# Building a minibinder around a proline on a DinB family protein

A proline sits in a helix near the start of our target, a bacterial DinB family protein, with its nonpolar ring facing the binder. Around it lie two leucines, a glutamate and a lysine, and a tryptophan from the far end of the chain extends the site. The binder is a 64-residue miniprotein that meets this surface with two helices and the loop between them. All structures and binding effects here are computer predictions, not measurements.

Target sequence: MNKLVTEYFPLFKLYQAIRAQLMEALTDADLTYELGGETLPLGMLCKEIGEVQHAYIESFKTFSLHFNYVHPNPEIARSVAQLKSWYAELDAELDRVIESFSDDDLAHKIIDRGGGFTIPIQFQLEIYKEALLIFYGKASIYLRAMRKPRPHQMVEWIA

Starting binder: MTRQERKYYGQLEFSLQYMVDNGYSKDALRRFFNYFMEQYGIKVSKEVADEMYELREEYLAKIN

This is the structural model for those sequences.
Amino acid sequence: MNKLVTEYFPLFKLYQAIRAQLMEALTDADLTYELGGETLPLGMLCKEIGEVQHAYIESFKTFSLHFNYVHPNPEIARSVAQLKSWYAELDAELDRVIESFSDDDLAHKIIDRGGGFTIPIQFQLEIYKEALLIFYGKASIYLRAMRKPRPHQMVEWIA
Amino acid sequence: MTRQERKYYGQLEFSLQYMVDNGYSKDALRRFFNYFMEQYGIKVSKEVADEMYELREEYLAKIN
């Protein structure tokens, strides 16, 4: 096990578990909910965070980050079951890629985020965690607007 | 416990349970715990930190 898997991954997994808990709280009908204005339907927000995770997974393979992936099946944004299955695949692939690094990779490999901004592997994973937290902040507002209960750990960590 | 202390205790408990469920060694659990306490241990009372050390022993006992 590399140091990232030993020292950070157990805590990082809490944030992935919140997404699973959120999916258990939703129905397909909930995914159509909109706050109004130029906001996305909730299901499109859920699709977007999966596409972001895909981009981060690819950046751990290529050492360059690009936000250009779109899931080929647009219907996924209307199905909790398909989102859950896709998230499980994304989580397994992220685990595999992060576990494949040596400690030397963690110390020396950098990821190009564009514009001359380069960072180490662990910092890239921490920035992905920030993207998850932003998604949870948005999702929490949608749940409150729908008058649906938020998952317990979302309340404890996000509000 | 304060809200912040409940948060850190809960995060620790979740992480230790994850490690047991995913076949981490006792040595790996001790390394994670030391890192966790280095980052967050100063943000809790001595009483809560003592409870966190007891929690470590509880979860170490779950690993063969």

At the outset, the binder's Ser15, Tyr18, Met19, Tyr24 and Phe32 surround that proline, the target's Pro10. Each variant is made from the best design so far and compared with it.

## The two contact helices

Carrying Phe14 to Trp and Arg31 to Ser, the complex is predicted to be more stable than the starting one. On the first helix, Trp14 lays a larger ring against the same target residues, Lys13, Leu14 and Ala17. On the second, position 31 trades contact with the target's Thr6 for a hydrogen bond to Glu7. The binder's Gln11 also gains a hydrogen bond to the target's Tyr15. Either edit could be responsible, and both carry forward.

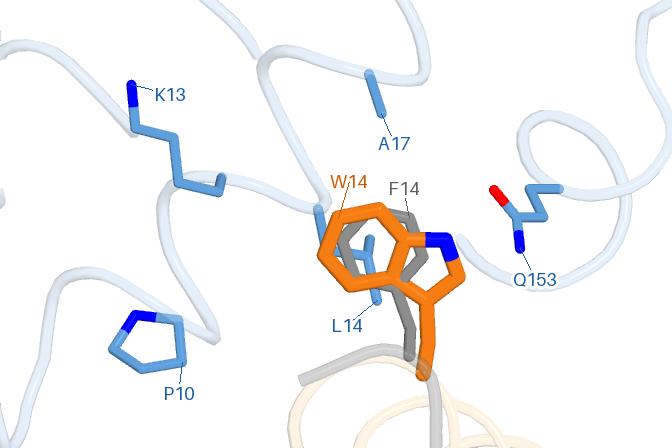
Phe14 to Trp beside Lys13, Leu14 and Ala17, with the old side chain gray, the new one orange and target residues blue. Each close-up shows one of several predicted models, with close polar atoms joined by dashes; the discussion ignores those that don't recur across predictions.

With Tyr35 to His introduced, predicted affinity falls sharply. The tyrosine rests on the target's Glu7 and hydrogen-bonds to Gln122. The shorter histidine may fill that space poorly, though the variant has no reliable pose in which to check.

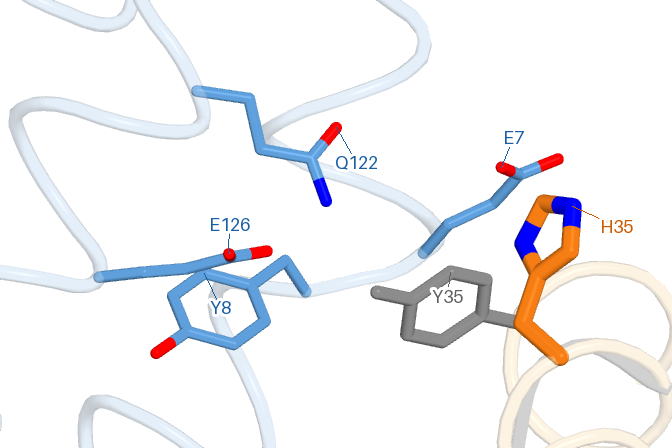
Tyr35 to His, overlaid on the earlier pose, near the target's Glu7 and Gln122.

If we change Gln11 to Glu, we see much looser modelled binding. Glutamine lies among the target's Leu11, Leu14 and Trp157 while bonding to Tyr15, whereas glutamate holds no lasting contact and the binder shifts. The two are nearly the same shape, so the likely cause is the negative charge or the lost hydrogen-bond donor.

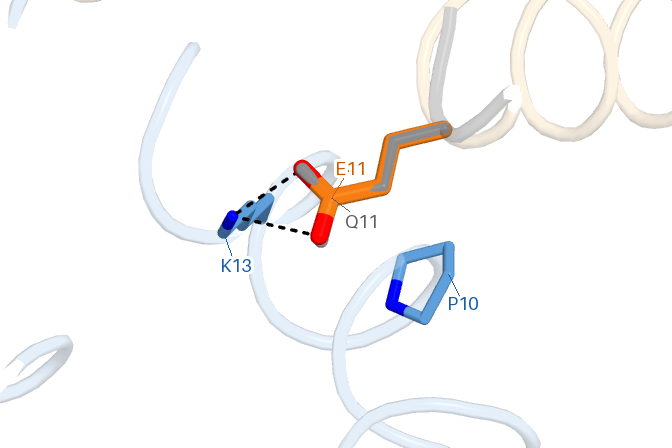
Gln11 to Glu near the target's Pro10 and Lys13, with the old binder overlaid on the new pose.

Carrying Arg3 to Met, Lys7 to Val, Met19 to Leu and Tyr40 to His, the modelled complex appears far less stable. Arg3 had bonded to the backbone of the target's Val155, and the other three had touched Trp157, Pro10 and Leu11, respectively. No dependable pose remains, and the blame cannot be divided.

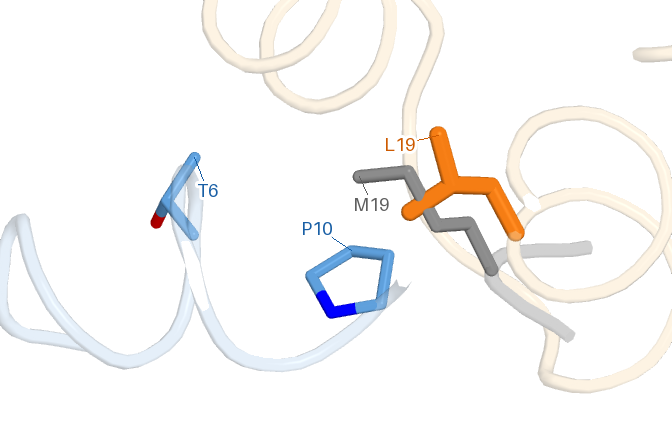
Met19 to Leu beside the target's Thr6 and Pro10.

## The loop and the rim of the site

With Tyr24 to Trp, computed affinity drops steeply, and the binder's placement becomes uncertain. This loop tyrosine nestles against the target's Met1, Val5 and Pro10 and hydrogen-bonds to the Val5 backbone. Tryptophan is bulkier and lacks the hydroxyl, which suggests that being aromatic is not enough here.

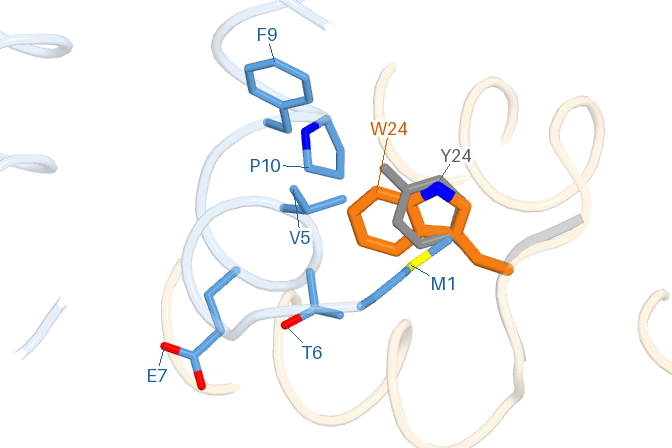
Tyr24 to Trp, overlaid on the earlier pose, by the target's Met1, Val5 and Pro10.

Introduce Tyr24 to Gln and Phe32 to Tyr, and binding is predicted to be much looser, with no clear pose. One edit removes the loop's ring, while the other adds a hydroxyl where Phe32 meets the target's Glu7, Pro10 and Leu11. Either could upset the fit around the proline.

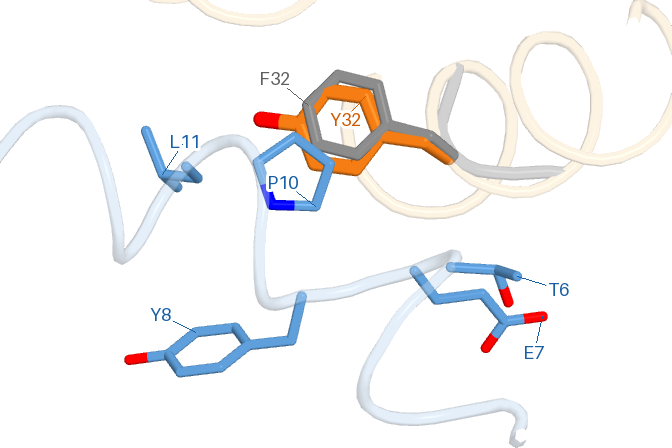
Phe32 to Tyr, overlaid on the earlier pose, against the target's Glu7, Pro10 and Leu11.

Carrying Arg3 to Asn and Ser31 to Gly, the complex is computed to be far less stable, and its geometry is unresolved. The original residues hydrogen-bond to the target's Val155 backbone and Glu7, respectively. Asparagine has less reach than arginine, and glycine lacks the hydroxyl and may loosen the helix.

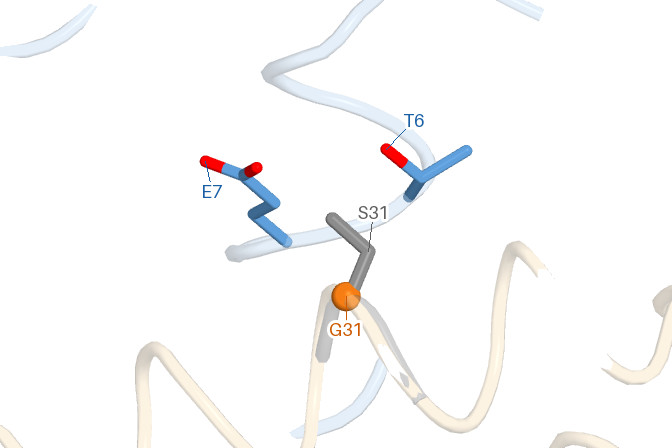
Ser31 to Gly, overlaid on the earlier pose, near the target's Thr6 and Glu7.

With Ser25 to Asp introduced, predicted affinity rises, and the edit is kept. Neither residue makes lasting contact with the target, so contacts do not explain the gain. Aspartate might steady the loop.

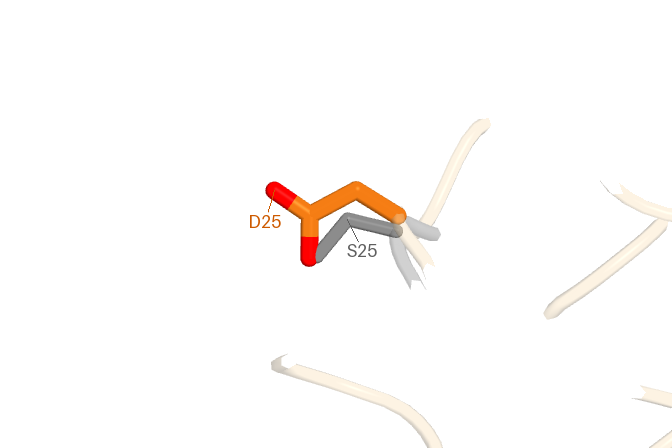
Ser25 to Asp, with no target residue close enough to draw.

If we combine Ser15 to Asn with Tyr24 to Ala, we see far weaker modelled binding and no trustworthy pose. Ser15 touches the target's Pro10 and bonds to its backbone. Asparagine may crowd that spot, while alanine offers neither the ring nor the hydroxyl of Tyr24.

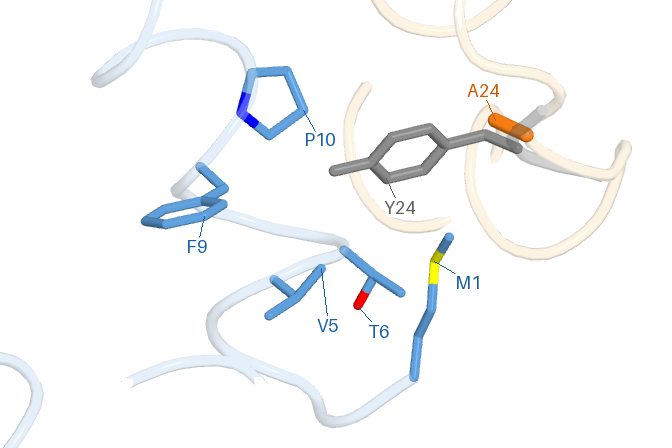
Tyr24 to Ala, overlaid on the earlier pose, by the target's Met1, Val5 and Pro10.

Carrying Arg3 to Trp, the complex is predicted to be less stable. A hydrogen bond to the target's Val155 backbone gives way to contact with Ala159, apparently a poor trade at this edge of the site.

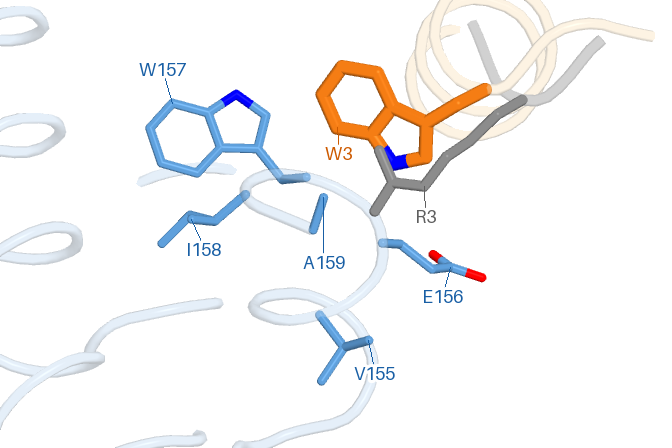
Arg3 to Trp beside the target's Val155 through Ala159.

With Lys7 to Tyr, Gln11 to Asn, Tyr24 to Phe and Phe32 to Leu, expected affinity plunges, and the binder cannot be placed reliably. The edits alter a contact with the target's Trp157, shorten the side chain reaching Tyr15, remove a hydroxyl near Val5 and take a ring away from Pro10. Their separate costs are unknown.

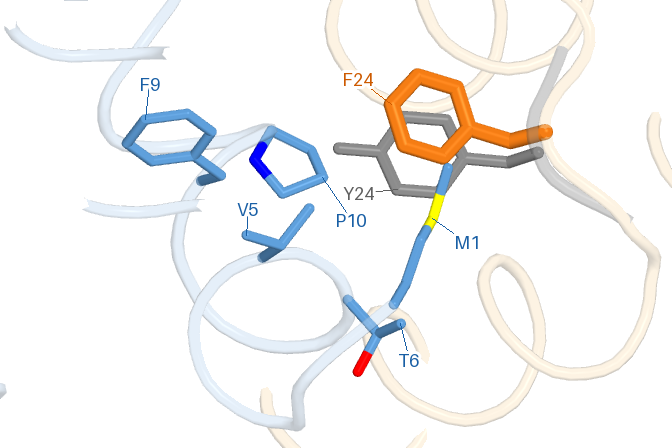
Tyr24 to Phe, overlaid on the earlier pose, by the target's Met1, Val5 and Pro10.

Introduce Tyr24 to Arg and Tyr35 to His, and computed binding is much looser. Arg24 retains only the target's Met1, losing Val5 and Pro10. His35 still touches Glu7 but makes no bond to Gln122. Since His35 was already costly alone, the arginine's share is unclear.

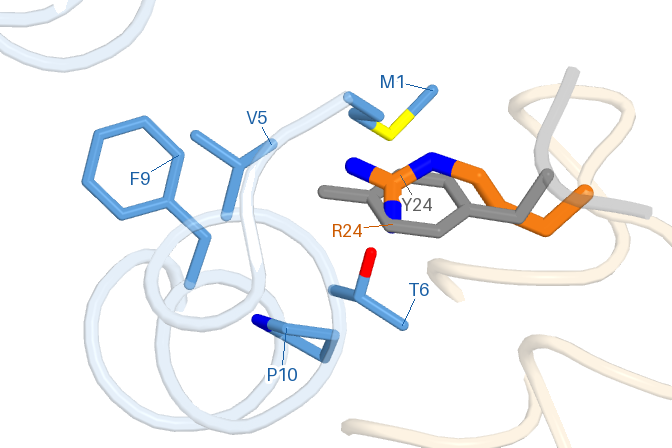
Tyr24 to Arg near the target's Met1, Val5 and Pro10.

## Around the target's glutamate and leucines

Carrying Tyr35 to Lys, the modelled complex appears more stable than the best design so far, and the edit stays. Lysine keeps the contact with the target's Glu7 and gives up the bond to Gln122, so losing that bond is unlikely to explain the histidine result by itself. A flexible, positive side chain probably suits the glutamate better than a short, mostly neutral ring.

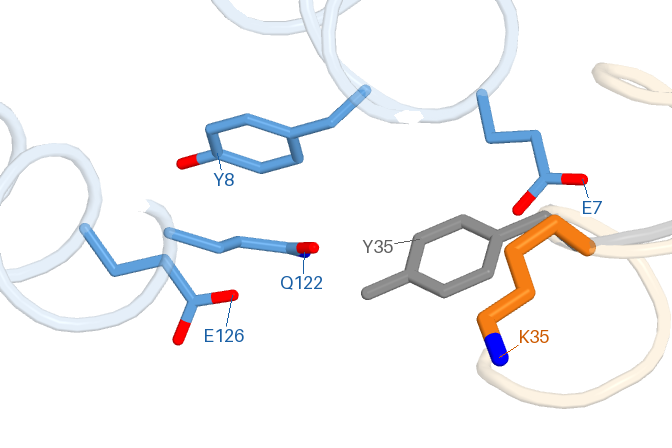
Tyr35 to Lys near the target's Glu7, Gln122 and Glu126.

With Trp14 to Phe, Ser15 to Ala, Gly23 to Tyr and Tyr24 to Arg, predicted affinity falls. Phe14 loses the contact that Trp14 now makes with the target's Trp157, while Ala15 stays on Pro10. Arg24 disengages, but Tyr23 takes over Met1, Val5, Pro10 and the backbone hydrogen bond. That substitution may be why the loss is smaller than in other variants lacking Tyr24.

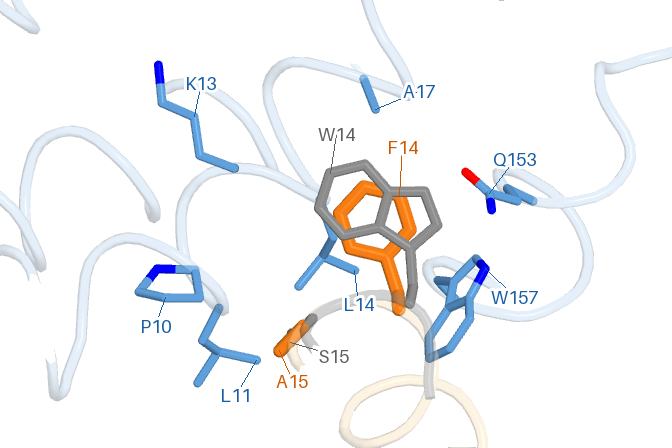
Trp14 to Phe and Ser15 to Ala near the target's Pro10, Lys13, Leu14 and Trp157.

If we change Lys43 to Leu, modelled binding holds about steady. Neither residue engages the target, and a contact between the binder's Ala28 and the target's Thr6 disappears at little apparent cost. The edit is not kept.

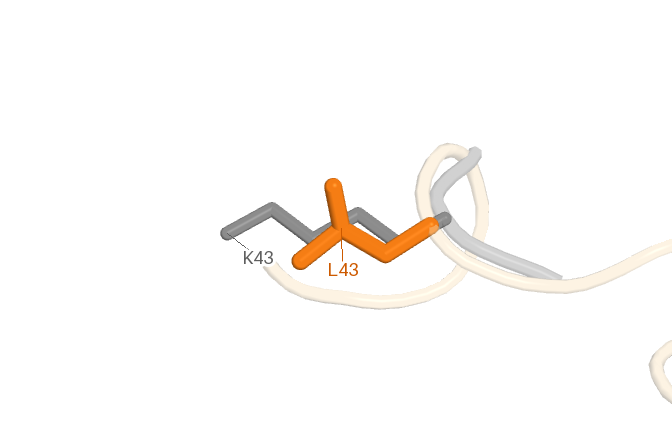
Lys43 to Leu, with no target residue near enough to show.

Carrying Gln4 to Ser, Glu5 to Asp, Gln11 to Lys and Gln39 to Glu, the complex is predicted to be more stable, and all four carry forward. Only position 11 has steady target contacts, and lysine preserves them: Leu11, Leu14, Trp157 and the bond to Tyr15. Its hydrocarbon stem and donor tip plausibly fit where glutamate did not, but no variant isolates its effect. The binder's Ala28 again loses its hold on Thr6.

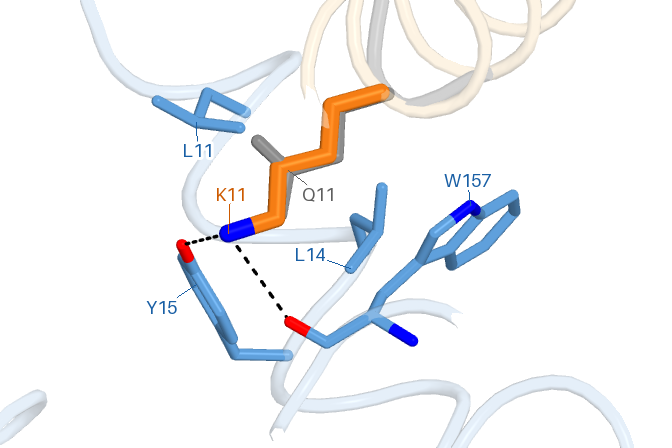
Gln11 to Lys among the target's Leu11, Leu14, Tyr15 and Trp157.

With Arg3 to Met and Lys35 to Ile, computed affinity drops sharply. Arg3 had only grazed the target's Val155 and Ala159, and methionine makes no lasting contact. Ile35 still meets Glu7 but offers no complementary charge, and the binder's Lys11 slips off the target's Leu11. Removing two positive charges may contribute.

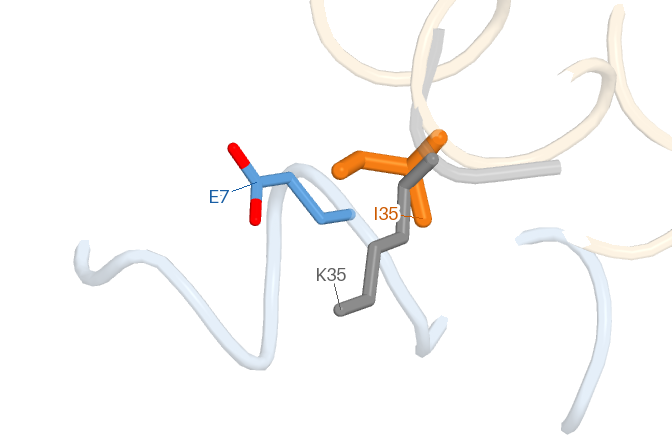
Lys35 to Ile beside the target's Glu7.

Introduce Ala28 to Arg, Ser31 to Asp, Lys35 to Glu and Phe36 to Trp, and predicted binding is far looser, with no convincing pose. Both residues that become acidic had contacted the target's Glu7, so repulsion is plausible. Added bulk could also matter, where Ala28 skims the target's Thr6 and Phe36 rests on Leu11.

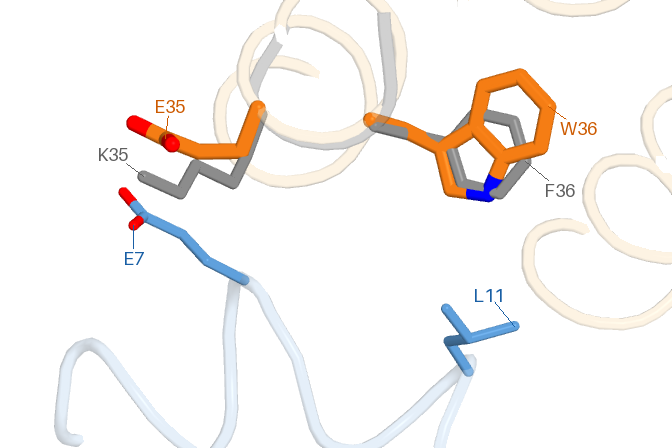
Lys35 to Glu and Phe36 to Trp, overlaid on the earlier pose, near the target's Glu7 and Leu11.

## The whole interface

The best design overall carries Gln4 to Ser, Glu5 to Asp, Gln11 to Lys, Phe14 to Trp, Ser25 to Asp, Arg31 to Ser, Tyr35 to Lys and Gln39 to Glu. It is predicted to bind far better than the starting binder, with a confidently modelled interface.

Final binder: MTRSDRKYYGKLEWSLQYMVDNGYDKDALRSFFNKFMEEYGIKVSKEVADEMYELREEYLAKIN

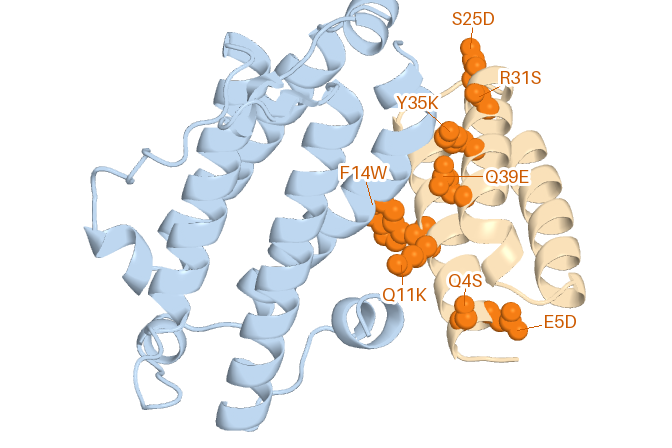
The final complex, with the target pale blue, the binder pale orange and side chains that differ from the start as orange spheres.

The predictions favor enclosing the target's Pro10 with the binder's Ser15, Tyr18, Met19, Phe32 and Tyr24, whose ring comes with a hydrogen bond to the target backbone. By the target's leucines and Trp157, they favor a long hydrogen-bond donor at binder position 11 and a large aromatic at 14, although Lys11 and Trp14 each arrived with other edits. The binder's Lys7, Phe36 and Tyr40 complete that patch. Facing the target's Glu7, the preferred pair is serine at 31 and lysine at 35, and aspartate at 25 helps without steady contact.

The predictions argue against glutamate at 11, histidine at 35 and tryptophan at 3 or 24, each tested alone. Less directly, they warn against any loss of the loop tyrosine and against acidic side chains facing the target's Glu7.